The target is the protealysin inhibitor emfourin, from an unclassified Frankia.

Target sequence: MRVELERSGGFAGLTLRAVLDTDQLPPDQARKTEAALNTIRWDDQPPSPKGADYYQYQLTVTDPTGRQRSTTLYEPQIPTTLRPLLHQLVARGQLSS

Starting antibody Fv, numbered sequentially along each chain: VH: EVHLVESGGALVKPGGSLKLSCAASGFTFSGHFMSWVRQTPDKRLEWVATISAGGIEIYYPDSVKGQFTISRDNAKNTLYLQMSSLKSEDTAMYYCSILRPSGTSYWGQGTSVTVSS VL: DVLMTQTPLSLPVSLGDQASISCKSSQSLVNSKGNNFLEWYLQKPGQSPKLLVYKASNRASGVPDRFSGSGSGTDFTLKISRVEAEDLGTYYCFQILQLPMAFGGGTKLEIK

Structure prediction before any mutation:
């Protein structure tokens, strides 16, 4: 499956974009990534948290049949199980202004 | 009113370690990026670390990467800077700060670190 | 990395003079929306830095209107129309567009 990240908001106002294909990961990493993505409530968009500058993480997943799911999570809403995936995506990311 | 109070600055021998703290109050600490900035004796200012509100994203300049570790405890409203392998070049006043491009900027009064034989 | 160059390093003035401080960046500080991510700080003796100007030309809250920032891209200027005793200290420009964020080397505003 293809995982796309758009991170926006927060510090400096820069948008980061990254793409990861789980078919290109070692099998254990691919399995952990897919399991973590399945913990997301894709049909239930949580409300924005009140307060100051949070990073906004928009995830889009495309399965092998071409179906897409998308969600927007603010940093306090990120499950601990997704943190490794986000770190990997951010490390691969490209900034745009 | 925003208050940032740094502590933990000391005289340390080269190669030593030190952990700085910053106590925050008067705002929702867990909603802000937090930074450390140092001022060396020649009065130059150098950004040294930033951590996102939830702690997911952390940034360092190359000059301190691998040497300094920024962290935060949002339950205690406290920011930390762990410094290791300290060198004379790390001698500075260390400020806890909020740096926002939107025209909001807050700085503590600083804590002094001296690295000397 | 973005290099920040301030001139002059020292600016002696008499009270009531106009003062002008230059900051140049090695790369453009303009984002896609046309905002210049350049700030000016004043550090008075014995104090921490205080924000004067953000986005090149916007005065921070509580900053007197005798302070004005201008410039775009790589060339920026801070002007003080009539220097008062409370304006003495060291001025820094700061870029917050790119990591690593960077300060200029400072300009000391002092009495002749």
């Amino acid at each position: 499956m293809r995982v796309e990240l758009e991170r926006s908001g927060g510090f400096a106002g820069l948008t980061l974009r990254a793409v990861l294909d789980t078919d290109q990961l070692p099998p254990d990493q691919a399995r952990k990534t897919e399991a973590a993505l399945n913990t997301i409530r894709w049909d239930d968009q949580p409300p924005s948290p009140k307060g100051a500058d949070y990073y906004q993480y928009q995830l889009t997943v495309t399965d092998p049949t071409g179906r897409q799911r998308s969600t927007t999570l603010y940093e306090p809403q990120i499950p601990t199980t997704l943190r490794p995936l986000l770190h990997q995506l951010v490390a691969r990311g490209q900034l745009s202004s | 009113e925003v208050h940032l109070v740094e502590s933990g600055g000391a005289l340390v021998k080269p190669g030593g370690s030190l952990k700085l703290s910053c106590a925050a109050s008067g705002f929702t600490f867990s909603g802000h990026f937090m930074s450390w900035v140092r001022q060396t004796p020649d009065k130059r200012l150098e950004w040294v670390a930033t951590i996102s509100a939830g702690g997911i994203e952390i940034y360092y300049p190359d000059s301190v990467k691998g040497q300094f570790t920024i962290s935060r405890d949002n339950a205690k409203n406290t920011l930390y800077l762990q410094m290791s392998s300290l060198k004379s070049e790390d001698t500075a006043m260390y400020y806890c700060s909020i740096l926002r491009p939107s025209g909001t900027s807050y700085w503590g009064q600083g804590t002094s670190v001296t690295v000397s034989s | 990395d973005v290099l920040m160059t301030q001139t002059p390093l020292s600016l002696p003035v008499s009270l009531g003079d106009q003062a002008s401080i230059s900051c140049k960046s090695s790369q453009s500080l303009v984002n896609s929306k046309g905002n210049n991510f350049l700030e000016w700080y004043l550090q008075k003796p014995g104090q921490s830095p205080k924000l004067l100007v953000y986005k090149a030309s916007n005065r921070a809250s509580g900053v007197p209107d005798r302070f004005s920032g201008s410039g775009s891209g790589t060339d920026f200027t801070l002007k003080i129309s009539r220097v008062e005793a409370e304006d003495l200290g060291t001025y820094y420009c700061f870029q917050i567009l790119q990591l690593p964020m960077a300060f200029g080397g400072g300009t000391k505003l002092e009495i002749k």

Every structure and outcome here is a computed prediction, and no affinity has been measured.

Q: VH S52, in CDR-H2, rests against target Y55 and hydrogen-bonds to target E75, while VL L97 grazes target A12 and L14. What do VH S52W and VL L97V do together?

A: The variant ranks worse, and the model cannot place it reliably. Tryptophan may be too bulky here, though the two changes are not separated. The starting design remains the template, the best so far, on which each variant is built.

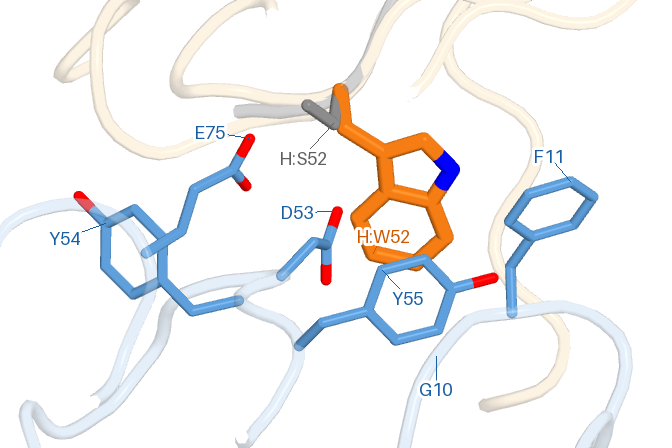
VH S52W near target Y55 and E75, with the old side chain gray, the new one orange and target residues blue. The close-ups each come from a single predicted structure, whose polar contacts are dashed; a bond that most other predictions lack is treated as absent in the text.

Q: VH P101, in CDR-H3, only brushes target A12. How does VH P101I fare?

A: The predicted effect is positive, and this becomes the template. Isoleucine lies against target F11, and VH T28 and H32 pick up contacts along the target's K50–D53 stretch. Covering an aromatic ring with a hydrophobic side chain plausibly helps, even though VH R100 loses its salt bridge to target D53.

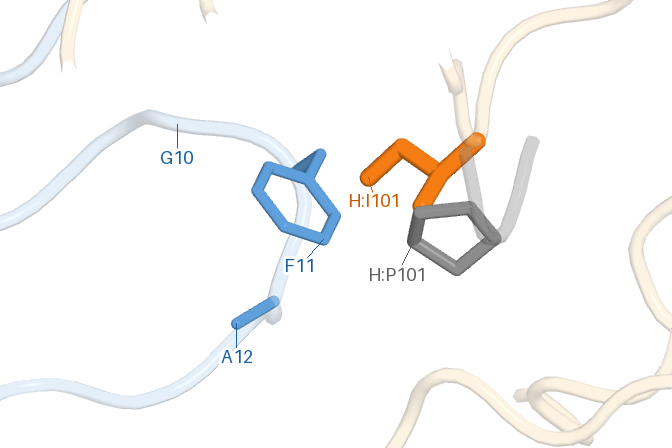
VH P101I beside target G10, F11 and A12.

Q: VH I56 nestles among target Y57, E75, I78, R83 and L86, and VL F37, in CDR-L1, touches target A12. What about VH I56M with VL F37S?

A: This pair ranks worse. Methionine keeps the same neighbors and backbone hydrogen bonds, whereas serine makes no lasting contact. Losing the VL ring is a possible cause, but methionine's flexibility could also matter.

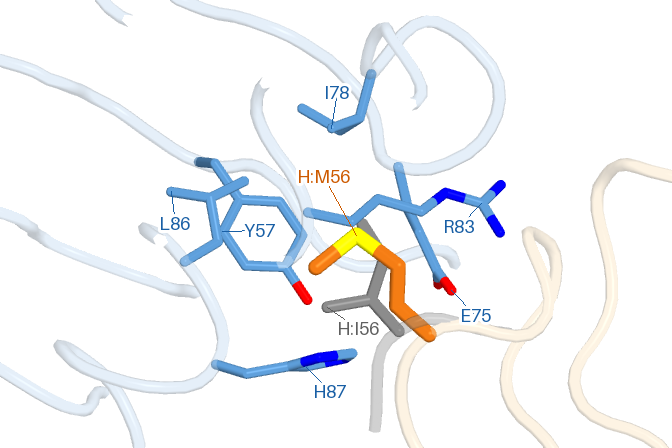
VH I56M among target Y57, E75, I78, R83, L86 and H87.

Q: VH S30, in CDR-H1, makes only glancing contact with target P76. What happens with VH S30K?

A: The change is predicted to be strongly deleterious, and no dependable binding arrangement emerges. Serine's slight contact does not explain so large an effect.

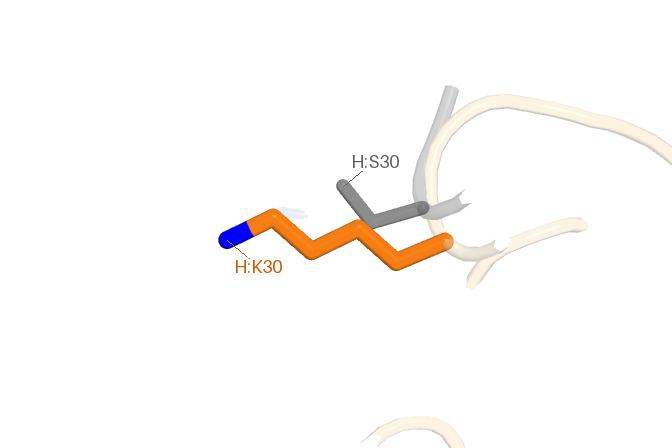
VH S30K, with no target residue close enough to draw.

Q: VH H32 lies against target G51 and D53, and VH I101 against target F11. What follows from VH H32L plus VH I101V?

A: The variant ranks far worse. Valine still reaches target F11 and adds A12, but leucine only skims target D53, and neighboring VH F33 loses a backbone hydrogen bond to it. A hydrophobe may be a poor partner for this aspartate, although neither change is tested alone.

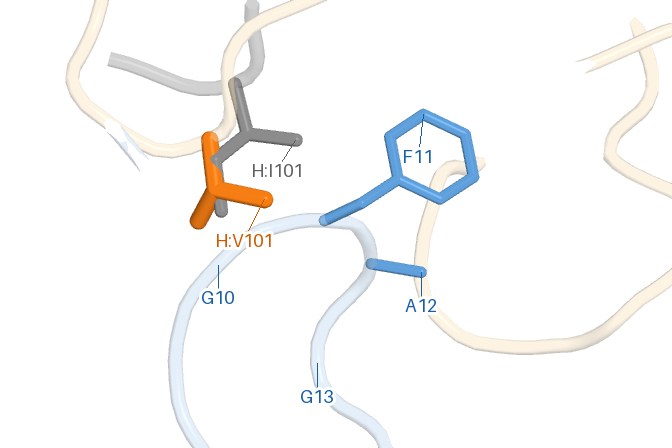
VH I101V beside target G10, F11, A12 and G13.

Q: VH G31 forms backbone hydrogen bonds with target A52 and D53. How does VH G31K compare?

A: By the model, it is less likely to bind. Lysine keeps the bond to target D53, contacts A52 and Y54, and bonds to the backbone of K50, while VH T28 and H32 lose contacts with that loop. A long, positive side chain may sit awkwardly so near a target lysine.

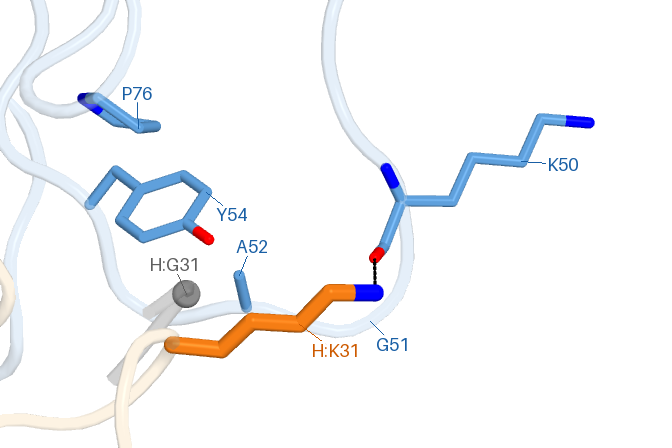
VH G31K near target K50, G51, A52, Y54 and P76.

Q: VL I96, in CDR-L3, lightly touches target F11 and A12. What does VL I96S do?

A: It is predicted to be neutral, so the template stays. Serine sits against target F11, and VH R100 gains a hydrogen bond to that residue's backbone. The larger isoleucine appears dispensable.

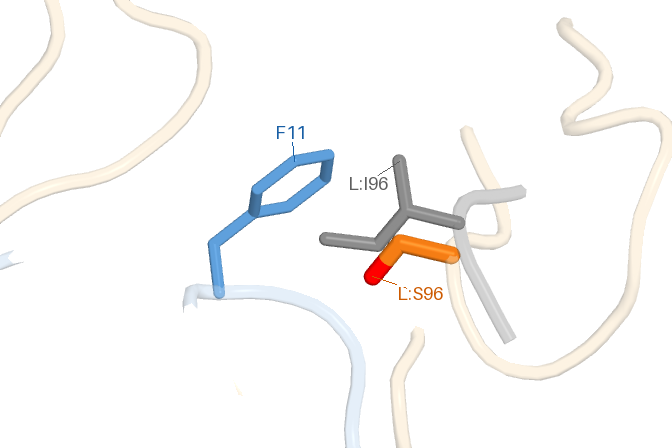
VL I96S next to target F11.

Q: VH S52 contacts target Y55 and hydrogen-bonds to target E75. What is the effect of VH S52G alone?

A: The predicted effect is strongly negative, and the model finds no convincing placement. Glycine removes the hydroxyl and makes the backbone more flexible. Together with the tryptophan variant, this suggests that a small hydrogen-bond donor suits the spot beside the glutamate.

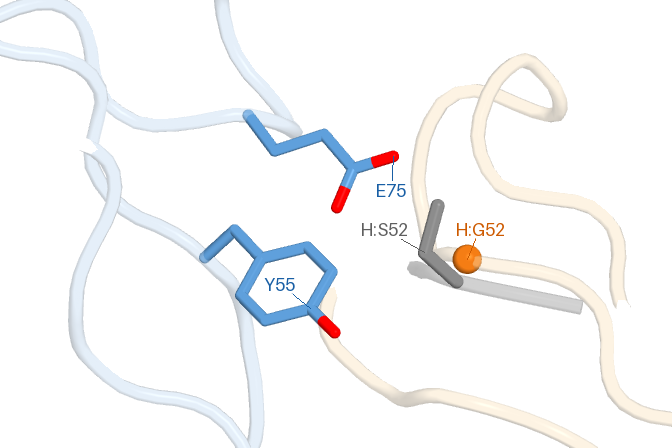
VH S52G laid onto the earlier design's pose, with target Y55 and E75.

Q: And if VH S52G, at that same Y55 and E75 site, is paired with VL L97E, replacing a leucine that grazes target A12 and L14?

A: The combination ranks worse than the template. The antibody shifts, with glycine scarcely reaching target E75 and the new glutamate hydrogen-bonding to target S97. That bond apparently cannot make up for the missing serine.

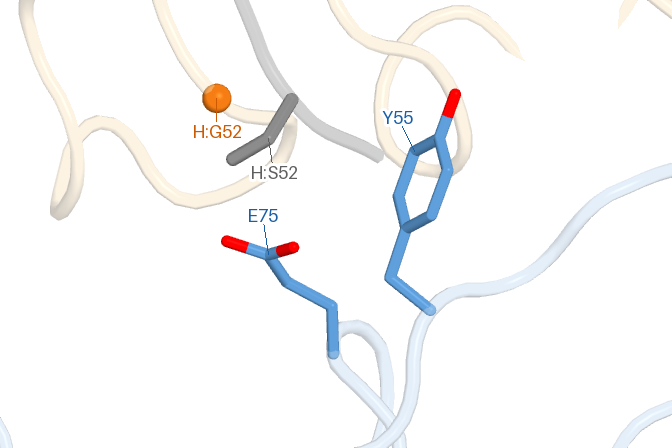
VH S52G with target Y55 and E75.

Q: VH A53 rests on target Y54 and bonds through its backbone to target E75, while VL F37 touches target A12. How do VH A53N and VL F37A fare?

A: Together they are predicted to be strongly deleterious. Asparagine contacts target Y54 and E75 but lacks the backbone bond, and the VL alanine has no stable contact. Either loss could be responsible.

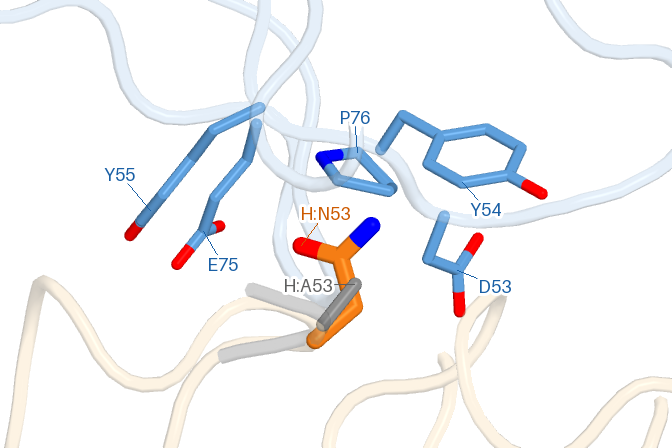
VH A53N near target D53, Y54, Y55, E75 and P76.

Q: What if VH A53N, beside target Y54 and E75, comes instead with VH I101K, replacing the isoleucine against target F11?

A: The model rates this variant much less likely to bind and cannot settle on a pose. Asparagine may disturb CDR-H2, and a charged lysine may cover a phenylalanine poorly, but their shares are unknown.

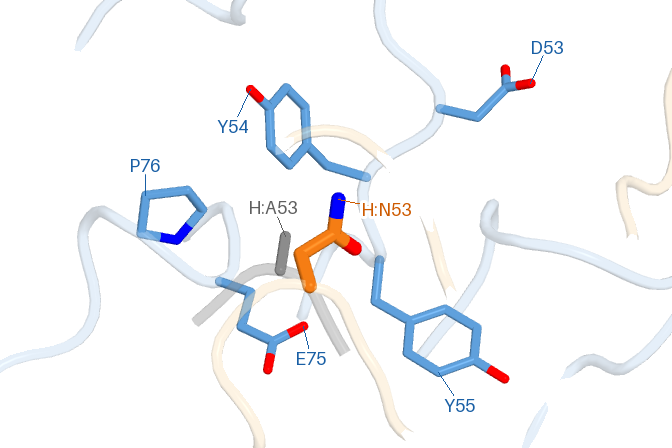
VH A53N with target D53, Y54, Y55, E75 and P76.

Q: VH I56 sits among target Y57, E75, I78, R83 and L86. VL I96 brushes target F11 and A12, and VL M101 leans on F11. What comes of VH I56F, VL I96S and VL M101L?

A: The variant ranks better, and all three changes enter the template. Phenylalanine keeps the old contacts and also presses against target H87, perhaps filling the site more fully. Serine contacts target A12 and forms a backbone bond with G13. The new leucine only grazes target F11, which VH L99 now contacts. VL I96S was neutral alone, and the gain cannot be assigned to any single change.

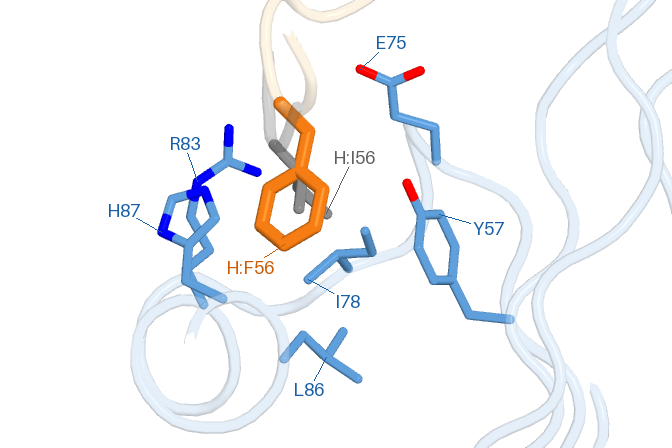
VH I56F among target Y57, E75, I78, R83, L86 and H87.

Q: VH Y59, in CDR-H2, hydrogen-bonds to target R7 and Y55 and lies against L14 and Y55. What does VH Y59R do?

A: The predicted effect is negative. Arginine gives up those contacts and puts a positive charge close to target R7, so repulsion is a likely contributor.

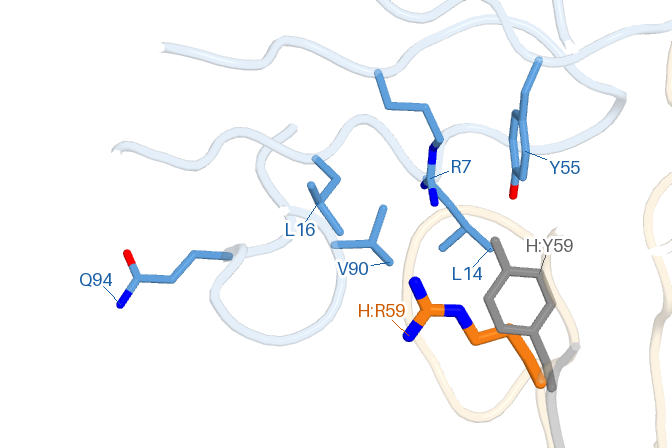
VH Y59R near target R7, L14, Y55 and V90.

Q: VH G31 now only skims target A52, D53 and Y54, while VH Y59 bonds to target R7 and Y55. How does VH G31N with VH Y59H compare?

A: The pair is predicted to be beneficial and is carried into the template. Asparagine contacts target A52, makes a backbone bond with D53 and hydrogen-bonds to Y54. Histidine keeps the bond to target Y55 and, being mostly uncharged, probably avoids arginine's repulsion. A compact amide may suit position 31 better than lysine, though the credit stays with the pair.

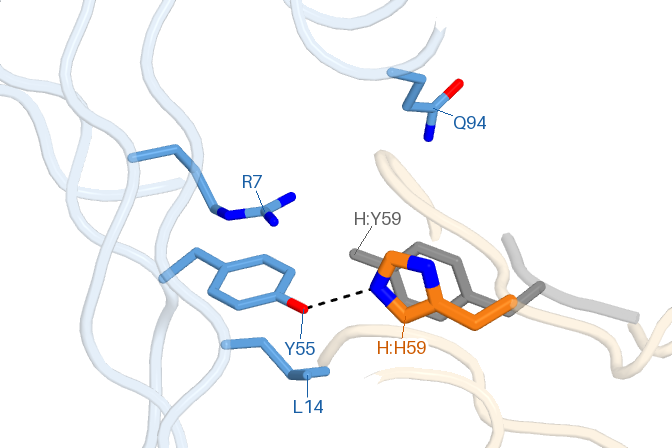
VH Y59H near target R7, L14, Y55 and Q94.

Q: VH F33 spans target G10, F11, D53, Y54 and Y55, and VH G55 bonds through its backbone to target E75. What about VH F33T with VH G55V?

A: This variant ranks far worse. Valine preserves the backbone bond, but threonine merely brushes target D53, and VH N31 and H59 lose hydrogen bonds. Removing a ring that bridges two target segments is the likelier cause, although valine could also strain CDR-H2.

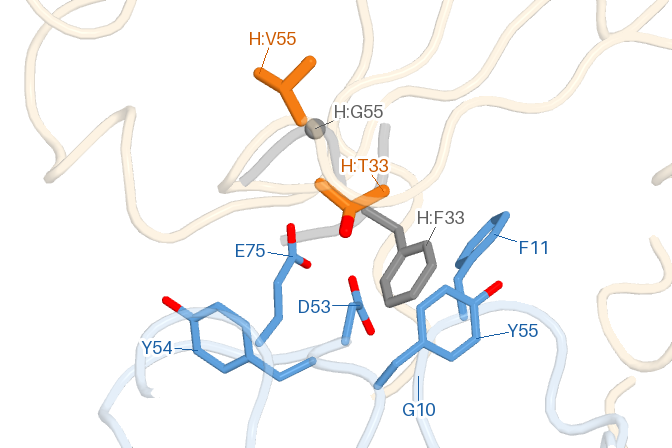
VH F33T and G55V with target G10, F11, D53, Y54, Y55 and E75.

Q: VH N31 engages target A52, D53 and Y54, while VL L97 and L99 touch target G13 and L14, respectively. What happens with VH N31V, VL L97T and VL L99Y?

A: The predicted effect is strongly negative, with no trustworthy complex to inspect. Valine cannot make asparagine's side-chain hydrogen bonds, but the VL changes may contribute too.

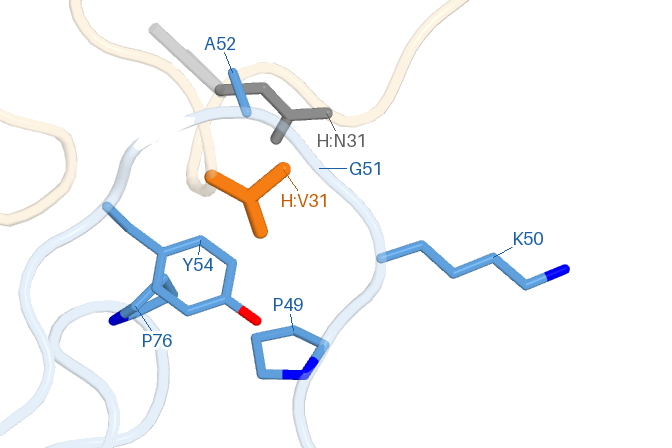
VH N31V near target K50, A52, Y54 and P76.

The best design overall carries VH G31N, I56F, Y59H and P101I with VL I96S and M101L. It ranks far better than the start, and its interface is predicted with confidence.

Final sequence: VH: EVHLVESGGALVKPGGSLKLSCAASGFTFSNHFMSWVRQTPDKRLEWVATISAGGFEIHYPDSVKGQFTISRDNAKNTLYLQMSSLKSEDTAMYYCSILRISGTSYWGQGTSVTVSS VL: DVLMTQTPLSLPVSLGDQASISCKSSQSLVNSKGNNFLEWYLQKPGQSPKLLVYKASNRASGVPDRFSGSGSGTDFTLKISRVEAEDLGTYYCFQSLQLPLAFGGGTKLEIK

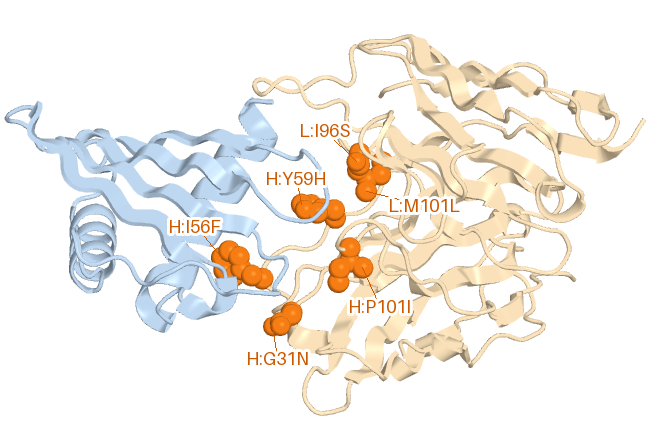
The whole final complex, with the target pale blue, the binder pale orange and side chains that differ from the start as orange spheres.

The predictions favor a CDR-H2 that holds target E75 through the hydroxyl of VH S52 and the backbone of VH 53–56, with small residues at 52–55. VH 56 accommodates an aromatic ring against target Y57, I78, R83, L86 and H87. VH E57, never varied, pairs its negative charge with target R7, and VH 59 suits a polar ring that hydrogen-bonds to target Y55.

They also favor hydrophobic cover for the target's G10–L14 loop, supplied by VH F33 and L99 and by VL F37, L97, L99 and L101, with serine sufficient at VL 96. Isoleucine is preferred to proline at VH 101, although it is not among the main contacts of the final model. At VH 31, a compact polar residue fits target A52–Y54.

The clearest things to avoid, each tested alone, are glycine at VH 52, lysine at VH 30 or 31, and arginine at VH 59. Removing the rings at VH 33 or VL 37, or putting asparagine at VH 53, also looks unfavorable, though that evidence comes only from combined changes.